# Mutating a minibinder against bacterial MsrB

MsrB is a bacterial peptide methionine sulfoxide reductase, an enzyme that repairs oxidized methionine in proteins. The site considered here is mostly loops, with a few strand residues, and the binder is a 64-residue miniprotein that meets it with two helices.

Target sequence: MKKIDKPDEYWQEHLTDEQYHICRLRGTELPFSGTLLHHRESGNYLCTCCKTPLFSHQNKYDSGCGWPSFDAPLSADVIRYLPDDSHGMQRTEIRCAACDSHLGHVFEDGPAATTGERYCVNSVSLYFRGDSVS

Starting binder: NLRKKLSAIRQFIEFLTVLYQYLYSALEKLKNGTEEEKKEAREKFEEYRKVFEEGYEKFKKEIQ

Predicted structure:
């Protein structure tokens, strides 16, 4: 996978303030506010920052947690996993492996019928590309 | 079952943790902000209160 290595000034200039805060400064969007929360169209969810494909609509499900949820990424190679013990919680942070954009967190309380995992991802960190886009 | 209720509780804690950050930021601006910032903070506070109510109602249904 090709790494996307840009200076911080590049991201500040090319992202909205909200995108920068969430994607580069590890913010979290307000629960239930994300534009992709209830999105169900066929296609892929790309990293907002570098456009690397990260998730498929096929893995998206309604967890009720207030953020877009997926039971798996397109590949483990596109996600970087880091421990996160902030706010008195023991969580696993997920980032885009190509550009290190903050995506959210992964949990083990996902659907037992599939993977048992819940990738809880900010809508702001994702850009949706439909299957019929040309 | 008990596993599903524990999952719902964990998800609600995560929800509250994030919402607290937004509420804290709004309250700080109500205390220390310019008059423009205070006006915006009051509107944000009401928005965040509505988000809390939505999350709490979903949580109550899952725990019942």
């Amino acid at each position: 996978m090709k790494k996307i290595d840009k200076p911080d000034e590049y991201w500040q200039e090319h992202l909205t303030d909200e995108q920068y805060h969430i994607c580069r400064l590890r913010g979290t969007e307000l629960p239930f506010s994300g534009t992709l929360l209830h999105h169900r169209e066929s296609g892929n969810y790309l990293c907002t920052c570098c456009k690397t494909p990260l998730f498929s609509h096929q893995n998206k499900y309604d967890s009720g947690c207030g953020w877009p949820s997926f039971d798996a990424p397109l590949s483990a190679d596109v996600i970087r996993y880091l421990p996160d013990d902030s706010h008195g919680m023991q969580r696993t942070e997920i980032r885009c492996a190509a550009c290190d954009s903050h995506l959210g967190h992964v949990f083990e309380d996902g659907p037992a019928a599939t993977t048992g995992e819940r990738y809880c991802v900010n809508s702001v960190s994702l850009y949706f590309r439909g299957d019929s886009v040309s | 079952n008990l596993r599903k209720k524990l999952s719902a509780i964990r998800q609600f804690i995560e929800f509250l943790t994030v919402l607290y950050q937004y509420l804290y930021s709004a309250l700080e601006k109500l205390k220390n902000g310019t008059e423009e910032e205070k006006k915006e903070a009051r509107e944000k506070f009401e928005e965040y209160r509505k988000v809390f109510e939505e999350g709490y109602e979903k949580f109550k249904k899952e725990i019942q």

All structures and binding changes below are computed predictions, and none is measured. A script chooses the mutations, and each variant is compared with its parent sequence, the best design up to that point.

At the start, the binder's first helix runs from the target's charged D109 and R118, past F107, M89 and W67, to the loop spanning T28 to F32. The second helix rests on that same loop.

## L to K at position 19, E to Q at position 47

The model says this pair greatly weakens the interface, and it cannot place the variant confidently. In the parent sequence, L19 grazes target L30 and E47 rests against it. Lysine may be a poor substitute in this hydrophobic neighborhood, though neither mutation is tested alone.

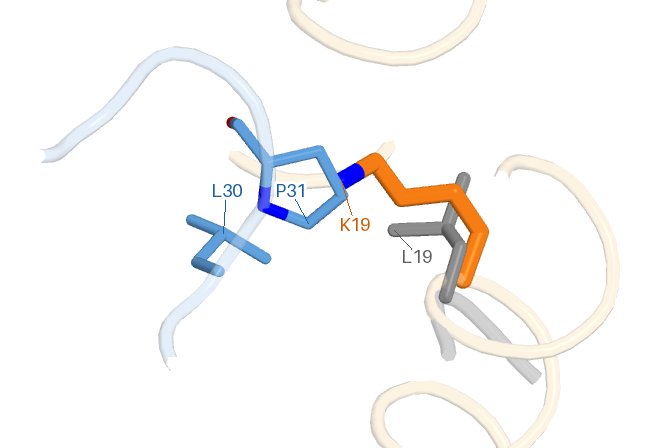
L to K at position 19, overlaid on the parent's pose near target L30 and P31, with the old side chain gray, the new one orange and target residues blue. Throughout, dashed lines are the polar contacts of just the one model drawn; some don't hold up in repeat predictions, and the text doesn't count them.

## Q to W at position 11, F to Q at position 15

Predicted affinity falls sharply, and no reliable pose emerges. The parent's Q11 lies against target C65 and R118, while its F15 covers target P31 and F32. Tryptophan may crowd the first spot, and polar glutamine probably suits the second poorly.

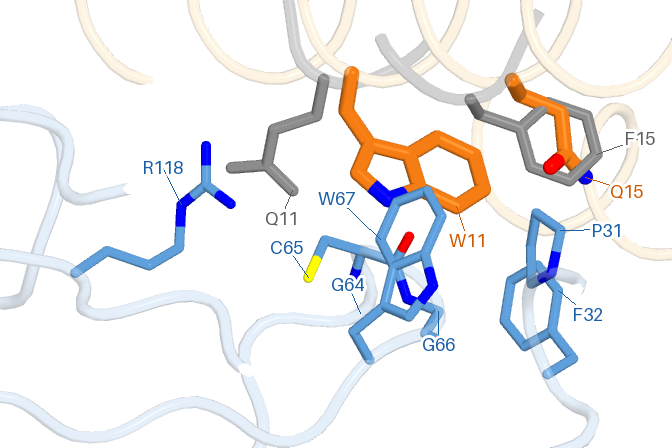
Q to W at position 11 and F to Q at position 15, overlaid on the parent's pose near target P31, F32, C65 and R118.

## Q to R at position 11, K to Q at position 58

These mutations are predicted to enhance affinity, and the variant becomes the parent sequence. Binder R11 keeps contact with target R118 and adds a salt bridge to D109, although binder S7 loses its hydrogen bond to that aspartate. Position 58 shifts from target F32 to G64. The new charge pair is a plausible source of the gain, but Q58 may contribute.

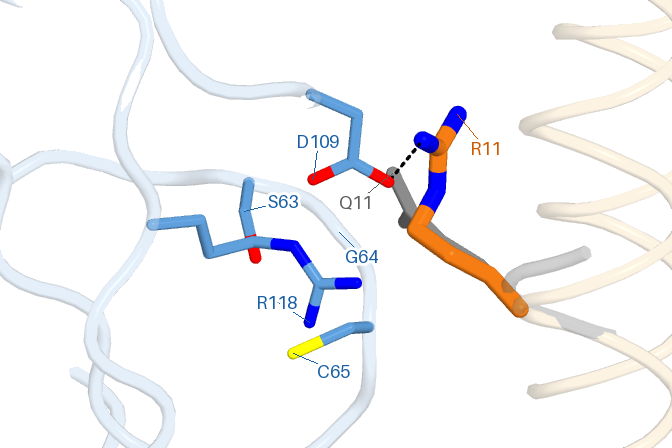
Q to R at position 11, near target C65, D109 and R118.

## E to S at position 14, E to R at position 54, G to F at position 55

With these mutations, the modelled association seems to deteriorate badly, leaving no dependable pose. The parent's E14 touches target F107, while E54 and, faintly, G55 meet target F32. Serine may be too short to reach its partner, and the larger residues could crowd F32.

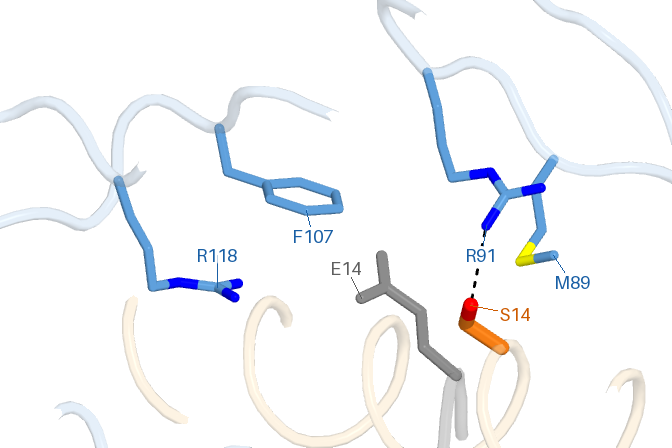
E to S at position 14, near target M89, R91, F107 and R118.

## V to F at position 18, E to N at position 62

The model reports a far weaker interface and no trustworthy placement. Binder V18 nestles among target T28, P31 and W67, whereas E62 only skims target S63. The likelier problem is a phenyl ring too large for valine's space.

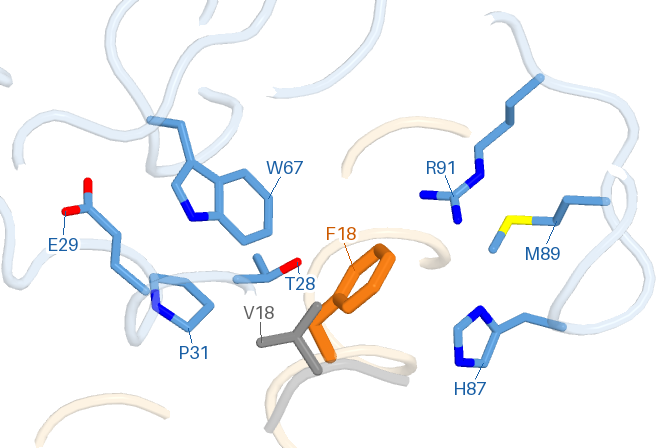
V to F at position 18, near target T28, P31 and W67.

## T to I at position 17, E to Q at position 62

Computed affinity increases, and both mutations carry forward. Binder I17 meets target H87 and M89 as threonine did, but with a fully nonpolar side chain. Binder Q62 turns a faint contact into a hydrogen bond to the backbone of target S63. Either could explain the gain.

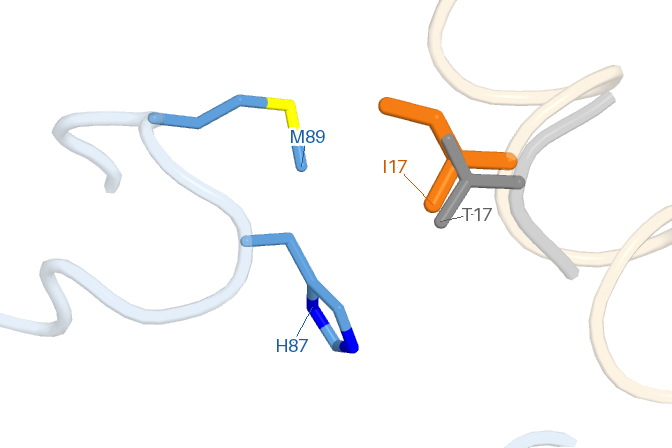
T to I at position 17, beside target H87 and M89.

## V to I at position 18, Q to P at position 58

This pair is predicted to reduce affinity. Binder I18 keeps valine's partners, and E14 gains contact with target M89. However, P58 gives up target F32 and G64, and Q62 loses its bond to target S63. Proline lacks the backbone hydrogen a helix relies on, so it may distort this end of the binder.

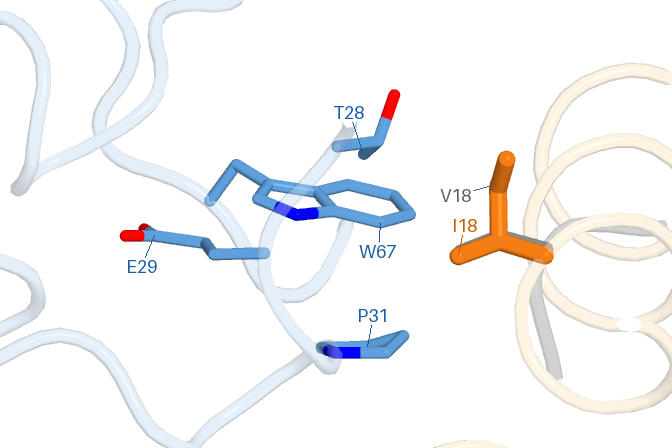
V to I at position 18, among target T28, P31 and W67.

## Q to Y at position 21, E to F at position 54

Here the predicted association seems to deteriorate severely. Binder Q21 hydrogen-bonds to target H87, while tyrosine finds no lasting partner. Position 54 stays on target F32, and Q62 moves its backbone bond from target S63 to G64. These modest shifts do not explain so large a drop.

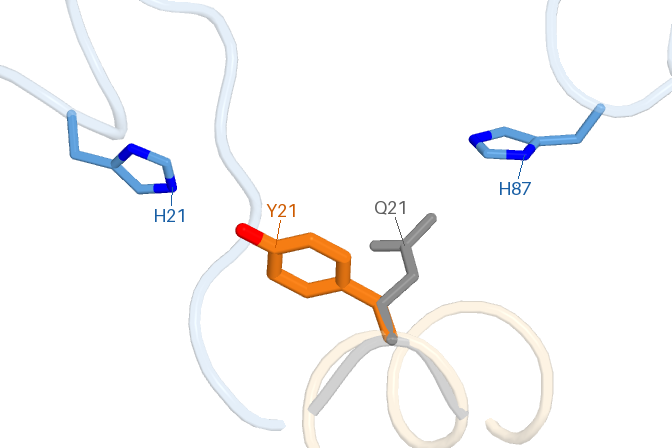
Q to Y at binder position 21, near the target's H21 and H87.

## F to L at position 15, Y to A at position 48, E to D at position 54

According to the model, this trio weakens the interface greatly and leaves the pose uncertain. In the parent sequence, F15 covers target P31 and F32, Y48 meets L30, and E54 meets F32. Every replacement is smaller, which probably leaves the target loop poorly covered.

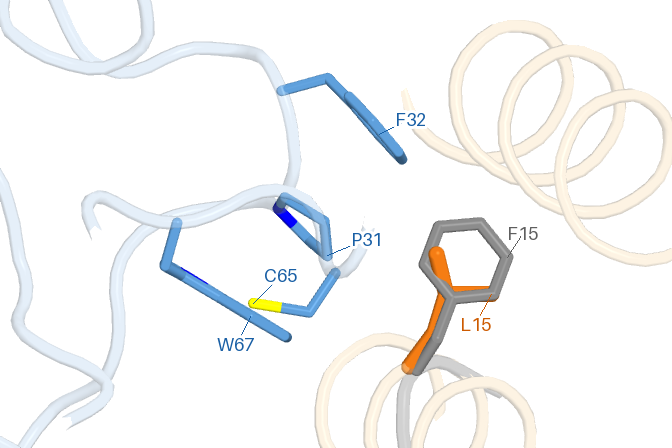
F to L at position 15, near target P31, F32 and W67.

## R to Y at position 11, L to P at position 19

Expected affinity drops steeply, with no convincing pose. Tyrosine cannot reproduce binder R11's salt bridge to target D109. Binder L19 hardly reaches target L30, but a proline there could kink the helix that supplies much of the interface.

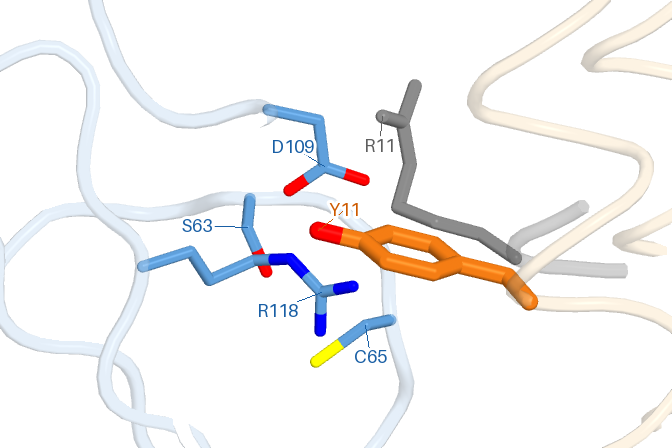
R to Y at position 11, near target D109 and R118.

## R to Q at position 10, G to D at position 55

These mutations are predicted to cut affinity drastically, and the binder has no clear placement. The original contacts are slight: binder R10 brushes target Q90, R91 and F107, and G55 brushes target F32. Aspartate may bring unwelcome bulk and charge beside that ring.

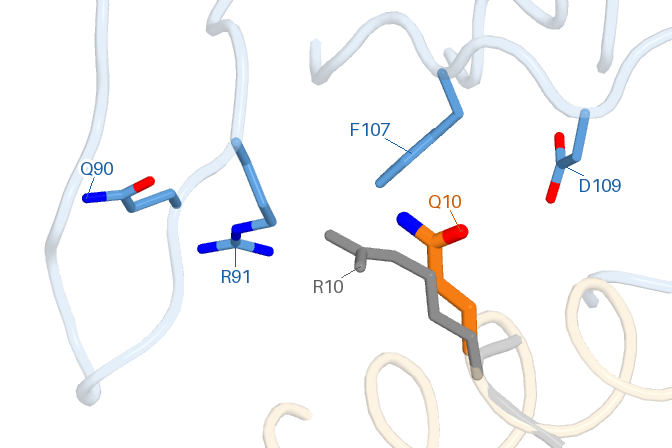
R to Q at position 10, near target Q90, R91, F107 and D109.

## E to I at position 14, F to M at position 15, L to I at position 23

With this trio, the modelled association seems to improve, giving a new parent sequence. Binder I14 gives up glutamate's salt bridge to target R118 but touches M89 as well as F107, nonpolar partners that should suit isoleucine. Binder M15 keeps target P31 and releases F32, while position 23 stays out of steady contact.

Elsewhere, binder S7 regains its hydrogen bond to target D109, and Q21 loses its bond to target H87. Better packing at position 14 is a reasonable explanation, though it is not isolated.

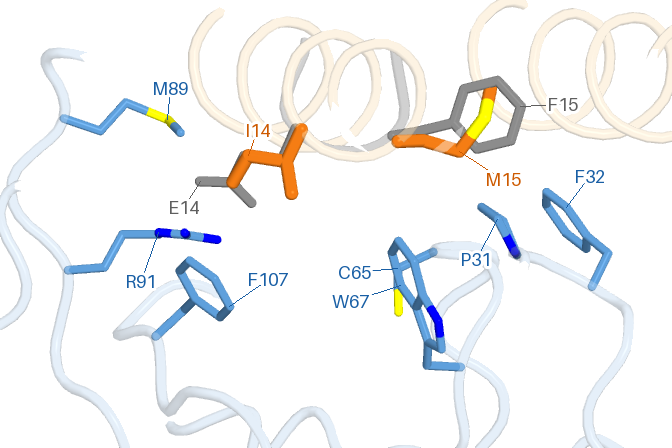
E to I at position 14 and F to M at position 15, near target P31, F32, M89 and F107.

## L to M at position 6, R to Q at position 10

The model says the interface is about as strong as before, so the parent sequence stays. Neither residue at position 6 engages the target. Binder Q10 loses arginine's bond to the target Q90 backbone and most contact with F107, perhaps offset as binder S7, R11 and I14 add contacts with target D109, S63 and W67, respectively. This tolerance points to D55 as the earlier problem, although the parent has since changed.

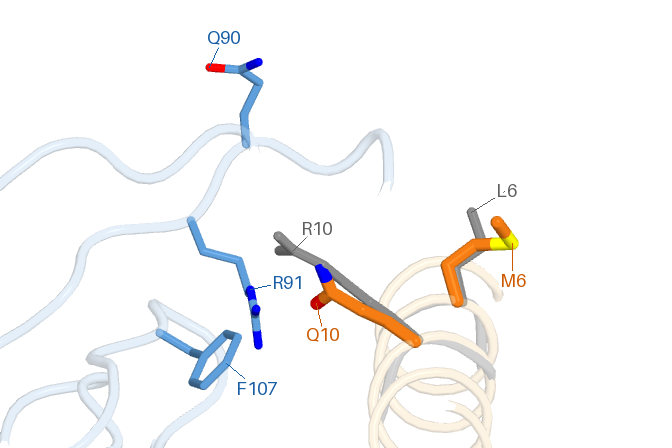
R to Q at position 10 and L to M at position 6, with target Q90, R91 and F107.

## M to F at position 15, E to K at position 47

Predicted affinity is roughly maintained, and the parent sequence is kept. Binder F15 recovers target F32, while V18 loses target P31. Position 47 leans on target L30 with either charge, suggesting that its carbon chain makes the contact. The result also hints that M15 is not the main source of the earlier gain.

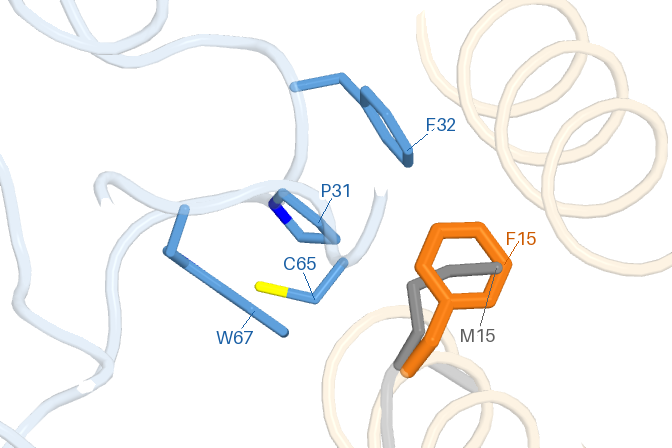
M to F at position 15, near target P31 and F32.

## R to Q at position 11, V to F at position 51

This pair is predicted to lower affinity. Binder Q11 touches target C65 and hydrogen-bonds to R118, but loses the D109 salt bridge. Binder R10 takes over that bridge, leaving target Q90 and approaching the like-charged R118.

Meanwhile, binder F51 keeps target L30 but trades P31 for F32 and S33. Target L30 loses both its backbone bond to binder Y22 and its contact with E47, so the larger ring may be nudging the loop away.

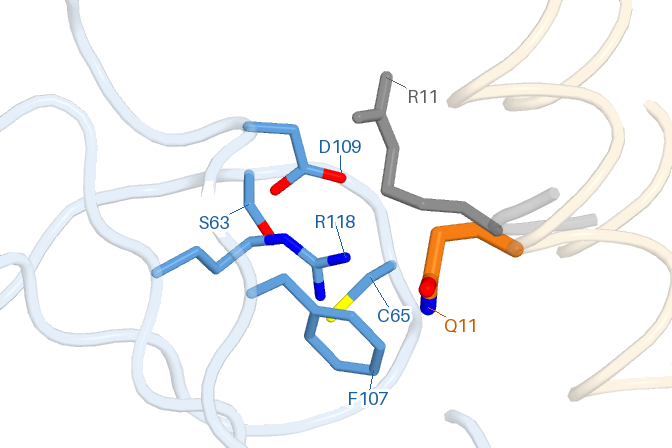
R to Q at position 11, near target C65, D109 and R118.

## I to H at position 17, V to L at position 51

With these mutations, the computed association seems to weaken. Binder H17 adds a hydrogen bond to target H87 and contact with M89, but L51 swaps target P31 for F32. Binder E47 again leaves target L30, and S7 loses its bond to target D109. Both larger residues at position 51 accompany a decline, suggesting that valine fits better.

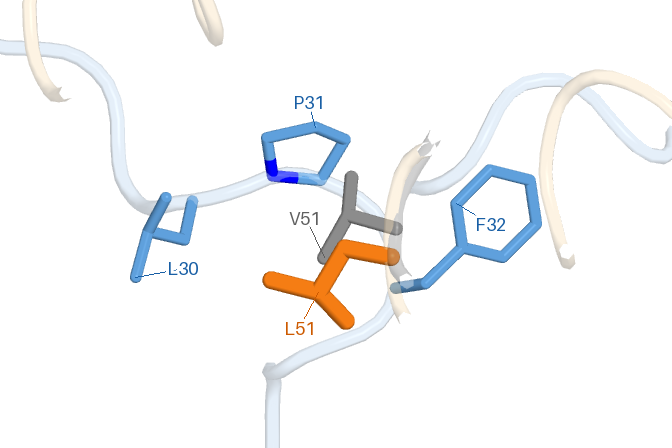
V to L at position 51, beside target L30, P31 and F32.

## V to Q at position 18, Y to I at position 48

The model finds a much weaker interface and cannot settle on a pose. Glutamine puts a polar amide where binder V18 meets target T28, P31 and W67, probably a costly place to bury one. Isoleucine may also cover target L30 less well than binder Y48 does.

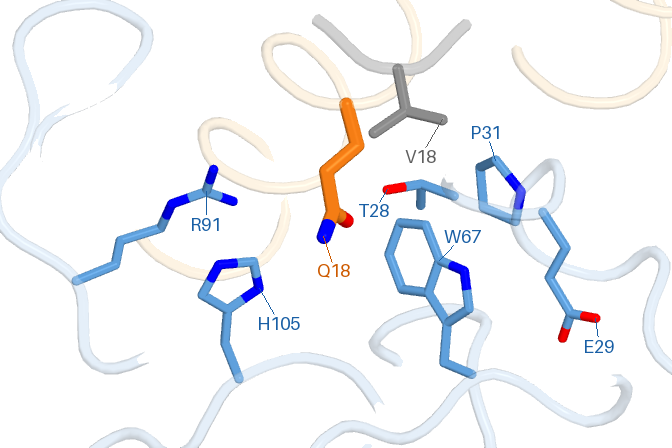
V to Q at position 18, near target T28, P31 and W67.

## L to V at position 19, Y to K at position 22

Modelled affinity decreases sharply. Binder Y22 hydrogen-bonds to the backbone of target T28 and L30 while lying against E29 and L30. Lysine retains only the T28 bond and L30 packing, and binder Q58 also leaves target G64. New contacts from binder V19 to target P31 and I14 to W67 apparently cannot compensate.

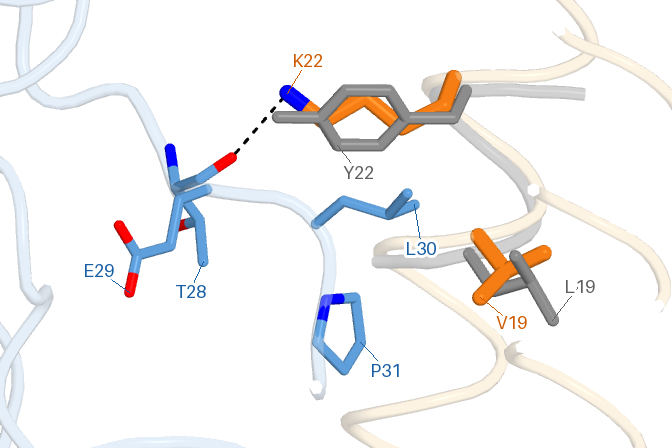
Y to K at position 22 and L to V at position 19, along target T28, E29, L30 and P31.

## M to D at position 15, V to W at position 18

These mutations are predicted to reduce affinity severely, and no credible pose remains. The parent's M15 and V18 both rest on target P31, with V18 also against T28 and W67. Aspartate brings charge to this largely nonpolar patch and tryptophan brings bulk, so either could disrupt it.

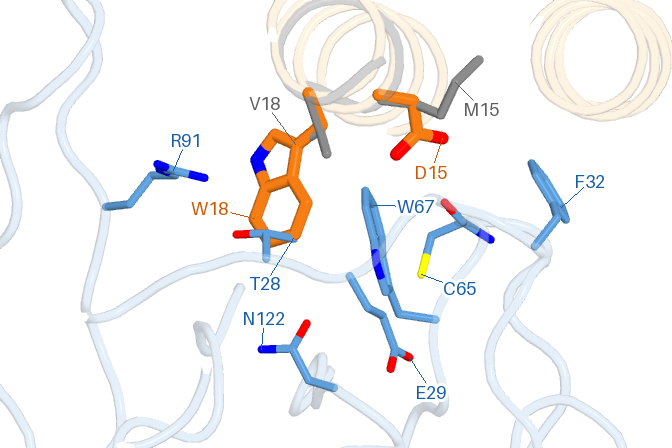
V to W at position 18 and M to D at position 15, overlaid on the parent's pose near target T28, F32 and W67.

## The resulting design

The best design carries R11, I14, M15, I17, I23, Q58 and Q62 as its mutations. It is predicted to bind far better than the starting binder, and its interface is modelled with confidence.

Final binder: NLRKKLSAIRRFIIMLIVLYQYIYSALEKLKNGTEEEKKEAREKFEEYRKVFEEGYEQFKKQIQ

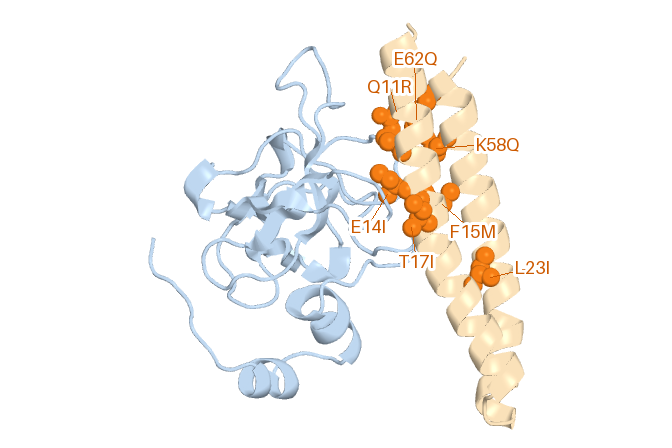
The final complex, with the target pale blue, the binder pale orange and side chains that differ from the start as orange spheres.

## What MsrB wants from a binder

The predictions favor a nonpolar center on the binder's first helix: isoleucine at 14 against target M89 and F107, methionine or phenylalanine at 15 over P31, isoleucine at 17 beside H87, and a compact valine at 18 among T28, P31 and W67. Around target L30, they favor binder Y22, which offers both packing and backbone hydrogen bonds, supported by Y48 and a small V51.

At the edges, the favored residues are polar. Binder R11 and S7 pair with target D109, Q58 lies on target F32 and G64, and Q62 reaches the backbone of target S63. Binder positions 6, 10 and 47 appear more forgiving.

Because the mutations come in groups, individual preferences remain inferences. Still, the predictions argue against proline in either helix, polar residues at 15, aromatic or polar residues at 18, larger side chains at 51 or 55, and giving up the tyrosines at 22 and 48.